# Reading mutations in a nanobody against a SET domain methyltransferase

The surface this nanobody covers is a patch of beta strands and flanking loops, where exposed hydrophobic side chains lie among charged ones. It belongs to the target, a SET domain-containing protein-lysine N-methyltransferase from Planctomycetia.

Target sequence: MASMRDVDDEDTGRRRSGTERRQKPRRRRTGAGDERPTRGARDKSVRIGATRVGKGVFARRRYPAEAVIGEIEGQIIDDPHYGSDYCMSIEDGRTLEPAAPFRYVNHSCEPNCEFDFFDLPDAGQTDTRRRVFLIALREIKPGEELTIDYNWAAASAIACRCQSPSCRGWIVDPGQLDALMARLAVLPSHDR

Starting nanobody: EVQLVESGGGVVQPGGSLRLSCAASGFTFSDYVMHWVRQAPGKGPEWVSSIFAGADITLYADSVKGRFTISRDNSKNTLYLQMNSLRPEDTALYYCARTRWFFRSTEDLIRGIDYSSQGTLVTVSS

Here is the predicted structure of the unmutated complex.
């Protein structure tokens, strides 16, 4: 699925999913008062739980490869200057500010999920034209943490702590890793 | 083999309600995304609603959102469509369909249908 990819030509930070900027979030927003009622949060699909890096999202049941796990609900923001610790780009330049539970999906360099889109027929309701879903990349057992590759632009990259066997060391679009390494090599060592 | 058999169509006045059912057999119902599609006379198929395998994710065409409710009972291998506040423009042949996979658009979804029912006629007229 290519819609999670981002391009960083002139800007300093972007979430890879759908090419929008992400401010440097190390942590998910965790305030209970921020959560809106969502369909996925109350039933048999997933749960929020603790991880080494904060909150995470966990499967409540088995999902076969390519299954839809849930919809990423939230607010569609049609402002090219908008950014937050959780936002994700969607095609056509818009940004999704995700609601719980899926705002808490953590990064892995070896993810078991990805985001994908479903485009509804347009009948004049702009906020329903594109829907975003979390899709299993492989079979997921009950209790597994659900993860995605954030694919952040090199300008927004942070050290990765996913502990995957093939971890890239950074939360960054794999295609931008060489550019990131080149930038780090020319910085004064105290900046690293 | 794979069968999808729908029922519940009929004639109803504007503002009325109908409930469609679709009985599935010959496959593992709970593994499939299920859909309702309608086709008015002389027109192409129009996607109406989908319900994902977990039964907790539903999608609706804008023309029916708020009036129609899709549901499924995986223990009975049955798909339902509750249609409320019916309008003359809802008149169509309604059929249920399955897909295995997620699709990015309703056009791709319709092309990805591998089995569908024959359809039940819903007529909304005064």
């Amino acid at each position: 699925m290519a819609s999670m990819r981002d391009v960083d030509d002139e800007d300093t930070g972007r979430r890879r999913s759908g090419t929008e900027r992400r401010q440097k979030p190390r942590r998910r927003r965790t305030g209970a008062g921020d959560e809106r009622p969502t369909r996925g949060a109350r039933d048999k699909s997933v749960r929020i739980g603790a991880t080494r890096v904060g909150k995470g999202v966990f499967a409540r049941r088995r999902y076969p490869a390519e299954a839809v796990i849930g919809e990423i609900e939230g607010q569609i923001i049609d402002d090219p200057h908008y950014g937050s610790d959780y936002c994700m780009s969607i095609e056509d330049g818009r940004t999704l500010e995700p609601a719980a539970p899926f705002r808490y999906v953590n990064h892995s360099c070896e993810p078991n999920c990805e985001f994908d889109f479903f485009d509804l027929p347009d009948a004049g309701q702009t906020d329903t034209r594109r829907r975003v879903f979390l899709i299993a990349l492989r079979e997921i057992k009950p209790g597994e943490e659900l993860t995605i590759d954030y694919n952040w632009a090199a300008a927004s990259a942070i050290a990765c702590r996913c502990q995957s066997p093939s971890c890239r060391g950074w939360i960054v679009d794999p295609g931008q890793l060489d550019a990131l390494m080149a930038r780090l090599a020319v910085l004064p060592s105290h900046d690293r | 083999e794979v069968q999808l058999v729908e029922s519940g169509g009929g004639v109803v006045q504007p503002g009325g309600s109908l409930r469609l059912s679709c009985a599935a057999s010959g496959f593992t119902f709970s593994d499939y995304v299920m859909h309702w599609v309608r086709q008015a006379p002389g027109k192409g198929p129009e996607w109406v609603s989908s319900i994902f395998a977990g039964a907790d994710i539903t999608l609706y065409a804008d023309s029916v959102k708020g009036r129609f409710t899709i549901s499924r009972d995986n223990s009975k291998n049955t798909l339902y469509l509750q249609m409320n506040s019916l309008r003359p423009e809802d008149t169509a042949l309604y059929y249920c369909a399955r897909t295995r996979w997620f699709f990015r658009s309703t056009e791709d979804l319709i092309r990805g249908i591998d089995y569908s029912s024959q359809g039940t006629l819903v007529t909304v007229s005064s």

All structures and effects on binding here are computed predictions, not measurements. Residues are numbered sequentially along each chain, without an antibody numbering scheme. Each mutant is compared with the parent, the best design up to that point.

## Ser105His

Is the Ser105His mutant worth pursuing for binding? No, it is predicted to bind worse, and the parent stays.

The binder's Ser105 only grazes target Phe118 and Asp119. With histidine, the nanobody cannot be placed reliably. A ring may be awkward here, but such light contacts do not explain the loss.

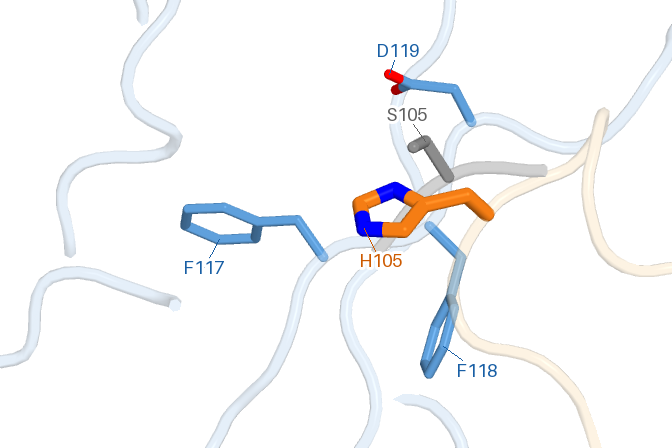
Ser105His, with the old side chain in gray, the new one in orange, and target Phe117, Phe118 and Asp119 in blue. Only one of the repeated predictions is pictured each time, with dashes for its possible hydrogen bonds; the text goes by what most predictions agree on, which may be fewer bonds.

## Arg104Asn

Does Arg104Asn make the nanobody a weaker binder? Yes, predicted binding weakens, so arginine stays.

The binder's Arg104 forms a salt bridge with target Asp116 and a backbone-to-backbone hydrogen bond with Asp119. The mutant has no dependable binding geometry, plausibly because short, neutral asparagine cannot replace that charge pairing.

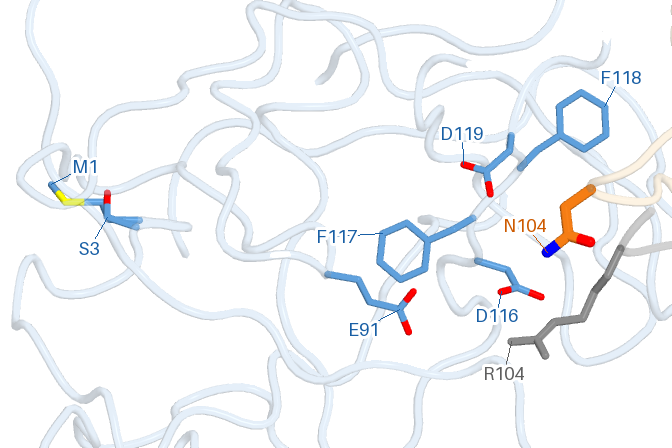
Arg104Asn, shown with target residues including Glu91, Asp116 and Asp119.

## Leu59Tyr

Is Leu59Tyr likely to hurt the interaction? Yes, it is expected to, and leucine is kept.

The binder's Leu59 rests against target Phe118, a natural hydrophobic pairing. With tyrosine, the arrangement of the complex becomes uncertain. Its larger, polar-tipped ring may fit this spot poorly.

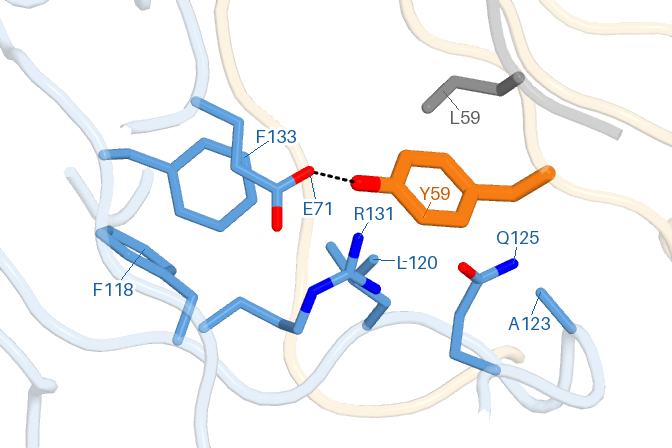
Leu59Tyr, shown with target residues including Phe118, Leu120 and Phe133.

## Phe102Tyr

If Phe102Tyr were the only difference from the parent, would binding remain the same? No, it is predicted to decrease, and the mutation is dropped.

The binder's Phe102 lies across the target's strands, touching Val68, Asp116, Phe117, Phe118, Phe133 and Ile135. Tyrosine adds only a hydroxyl, yet leaves no trustworthy placement. Burying a polar group on this largely oily patch is probably costly.

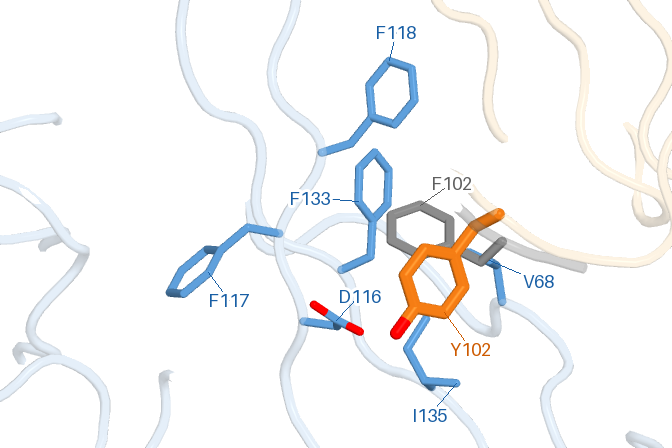
Phe102Tyr laid onto the parent's pose, with target residues including Val68, Phe118, Phe133 and Ile135.

## Trp101Arg

What does Trp101Arg do to affinity? Predicted affinity increases, and this mutant becomes the parent.

The binder's Trp101 leans on target Glu66 without answering its negative charge. Arginine keeps the contact and adds a salt bridge, a likely source of the gain. Elsewhere, binder Trp47 picks up contact with target Phe118.

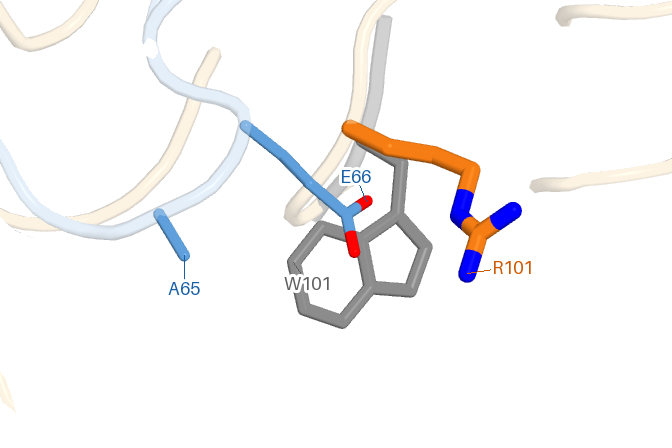
Trp101Arg beside target Ala65 and Glu66.

## Phe102Ser

Is Phe102Ser worth taking further? No, its modelled binding is worse, so the parent is unchanged.

In this parent, Phe102 covers target Val68, Phe117, Phe118, Phe133 and Ile135. The serine mutant finds no convincing position on the target. A small, polar side chain presumably leaves too much of the hydrophobic patch uncovered.

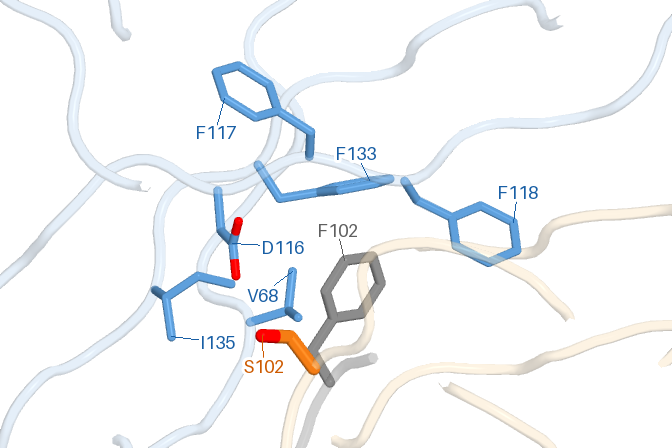
Phe102Ser, shown with target residues including Val68, Phe117, Phe133 and Ile135.

## Gly54Tyr

Does Gly54Tyr weaken the binder? No, it is predicted to bind far more strongly, and the mutation is carried forward.

The binder's Gly54 offers just a backbone hydrogen bond to target Arg61. Tyrosine lays its ring against Tyr63, Pro64 and Ala67 in the same target loop. This added packing apparently outweighs losses at binder Asp31, which gives up a salt bridge with target Arg62 and contact with Pro64. Binder Arg104 also comes near the similarly charged target Arg130.

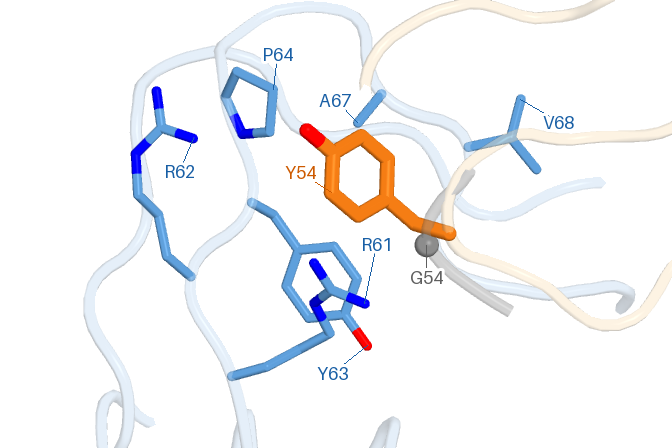
Gly54Tyr beside target residues including Arg61, Tyr63, Pro64 and Ala67.

## Ala55Arg

Would you expect Ala55Arg to hurt the interaction? In the prediction it does, severely, so alanine stays.

The binder's Ala55 brushes target Val68, Ile69 and Gly70. Arginine makes no consistent contact, and the salt bridge between binder Arg101 and target Glu66 disappears. There may be too little room beside this strand for a long, charged side chain.

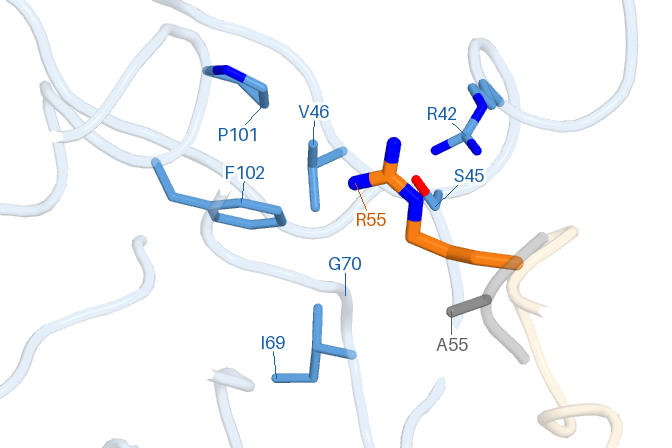
Ala55Arg, shown with target residues including Ile69 and Gly70.

## Leu59Asp

With Leu59Asp as the only change, does binding hold steady? No, predicted binding falls sharply, and the parent stays.

The binder's Leu59 now sits against target Phe118 and Phe133, whereas aspartate touches Leu120 and Pro121. Binder Trp47 also loses target Phe118, and binder Thr106 loses target Pro121. A carboxylate seems a poor partner for the aromatic rings that leucine covers.

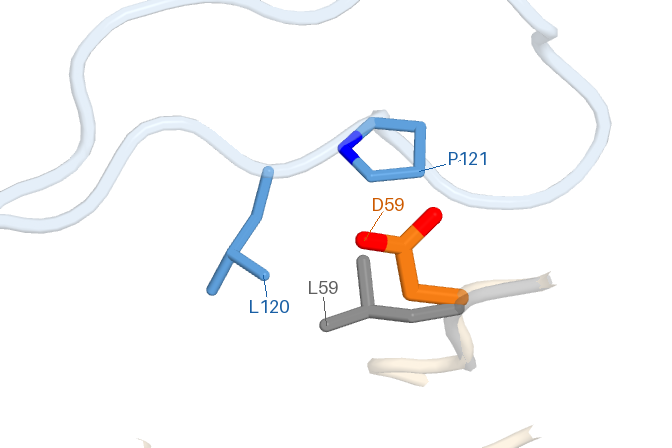
Leu59Asp, with the parent laid onto the mutant's pose, beside target Leu120 and Pro121.

## Arg104Trp

How does Arg104Trp affect affinity? Computed affinity drops greatly, so arginine is retained.

Here the binder's Arg104 forms salt bridges with target Glu91 and Asp116 and rests on Phe117. Tryptophan keeps the backbone hydrogen bond to target Asp119 and touches Arg22, Asp116 and Phe117, but the salt bridges vanish. Binder Trp47 and Leu59 lose target Phe118 and Phe133, respectively. Together with the asparagine mutant, this suggests that positive charge matters here and bulk is no substitute.

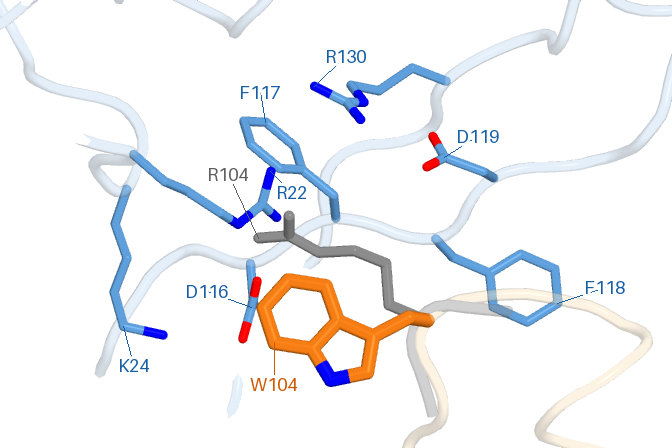
Arg104Trp, shown with target residues including Arg22, Asp116, Phe117 and Asp119.

## Phe102Leu

Is the Phe102Leu mutant worth pursuing? Yes, it is predicted to bind better and becomes the parent.

The parent's Phe102 touches target Val68, Phe118 and Phe133. Leucine keeps Val68 and Phe133 and trades Phe118 for Asp116, Phe117 and Ile135, while binder Leu109 takes up contact with target Phe118. A branched, flexible hydrocarbon may settle into this patch more comfortably than a flat ring.

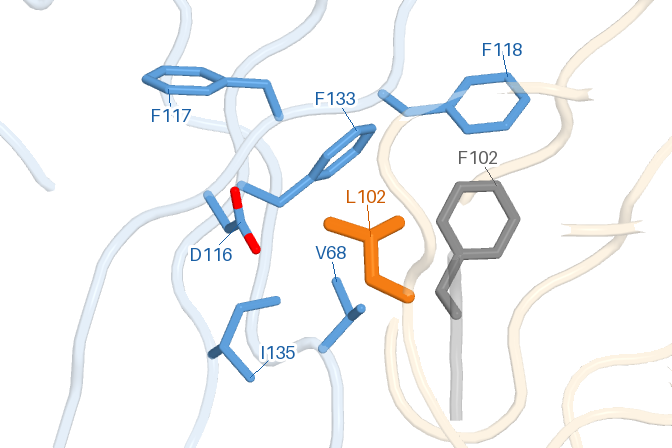
Phe102Leu among target Val68, Asp116, Phe117, Phe118, Phe133 and Ile135.

## Ser105Tyr

Does Ser105Tyr give a weaker binder? Yes, modelled binding is weaker, and serine stays.

Where the binder's serine skims target Phe118 and Asp119, tyrosine presses against Asp119 and the nanobody shifts. Target Phe118 gains binder Leu102 but loses binder Leu109. As with histidine, a ring may disturb the fit more than it contributes.

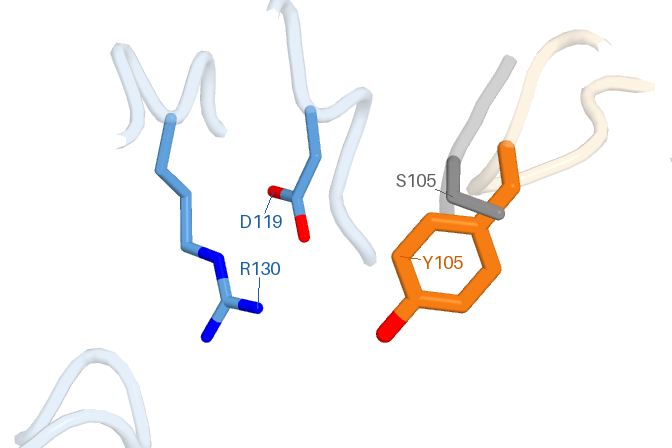
Ser105Tyr beside target Asp119 and Arg130.

## Arg101Glu

Is Arg101Glu likely to harm the interaction? Yes, it is predicted to, so the parent stands.

In this parent, Arg101 lies against target Glu66, though without a clear salt bridge. Glutamate puts negative charge beside that acid, and repulsion probably drives the accompanying shift in pose. Binder Arg104 loses target Glu91 and Phe117 and approaches Arg5, while binder Leu102 exchanges target Asp116 for Phe118.

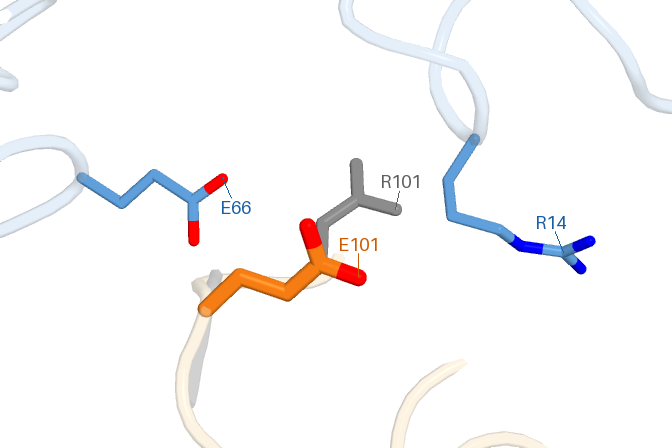
Arg101Glu, with the parent laid onto the mutant's pose, beside target Arg14 and Glu66.

## Leu102Pro

If Leu102Pro were the sole change, would binding stay the same? No, it is expected to fall steeply, and leucine remains.

The binder's proline keeps target Val68 and gains Phe118, but gives up Asp116, Phe117, Phe133 and Ile135. The nanobody moves, pulling its Trp47 off target Phe118 and Leu120 and its Ile57 off target Gly70, and new contacts elsewhere do not compensate. Although nonpolar, proline probably reaches too little of the patch and constrains the loop's backbone.

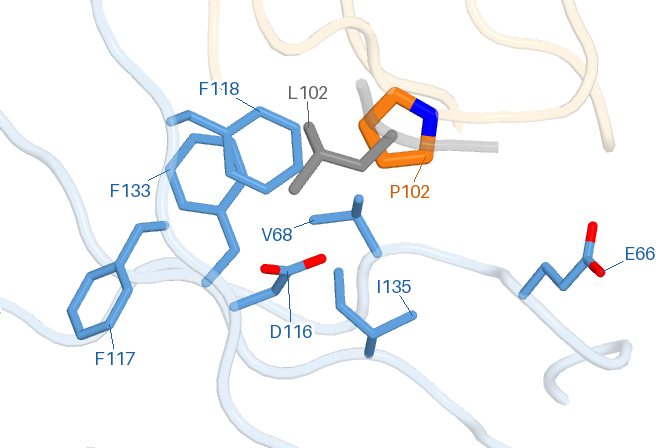
Leu102Pro, shown with target residues including Val68, Phe118, Phe133 and Ile135.

## Thr106Val

What effect does Thr106Val have on affinity? None is discernible in the prediction, so threonine stays.

Both binder side chains rest on target Phe118 and Pro121. Valine has nearly the same shape, with a methyl replacing the hydroxyl, which suggests that the hydroxyl matters little here.

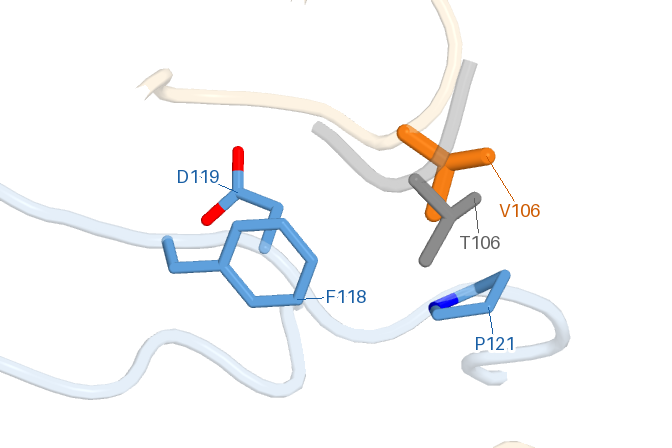
Thr106Val beside target Phe118, Asp119 and Pro121.

## Arg100Lys

Is Arg100Lys worth pursuing? Not for binding, which is predicted to be about the same, so the parent is kept.

Either binder residue makes only glancing contact with target Glu66. The swap preserves the charge at a marginal position, so there seems little to gain or lose.

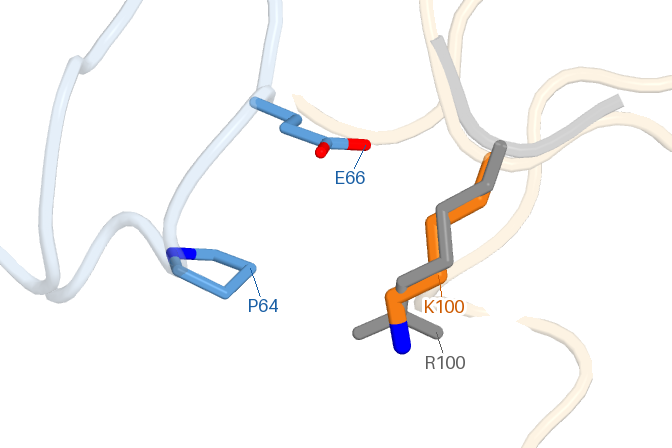
Arg100Lys beside target Pro64 and Glu66.

## Gly54Tyr + Trp101Arg + Phe102Leu

The best design of the series carries Gly54Tyr + Trp101Arg + Phe102Leu. It is predicted to bind far better than the starting nanobody, and its interface is modelled with confidence.

Final nanobody: EVQLVESGGGVVQPGGSLRLSCAASGFTFSDYVMHWVRQAPGKGPEWVSSIFAYADITLYADSVKGRFTISRDNSKNTLYLQMNSLRPEDTALYYCARTRRLFRSTEDLIRGIDYSSQGTLVTVSS

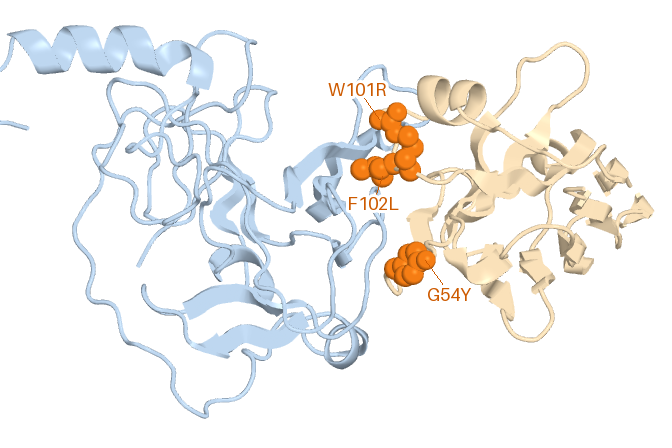
The whole final complex, with the target in pale blue, the binder in pale orange, and the side chains from Gly54Tyr + Trp101Arg + Phe102Leu as orange spheres.

## What this target wants from a binder

The predictions favor hydrophobic cover over the target's strands. At binder position 102, facing target Val68, Phe117, Phe133 and Ile135, leucine does better than phenylalanine, while tyrosine, serine and proline all set the design back. Position 59, on target Phe118, prefers leucine to tyrosine or aspartate. Binder Trp47, Phe52, Ile57 and Leu109 extend this cover, though no mutant tests them.

Around that center, the predictions favor tyrosine at binder position 54, against the target loop from Arg61 to Ala67. They also favor arginines facing the target's acids: position 101 by Glu66, and position 104 by Glu91 and Asp116.

They argue against an acid at binder position 101, a neutral residue at 104, and bulky replacements for Ala55 or Ser105. Conservative swaps at 100 and 106 appear tolerated but bring no predicted gain.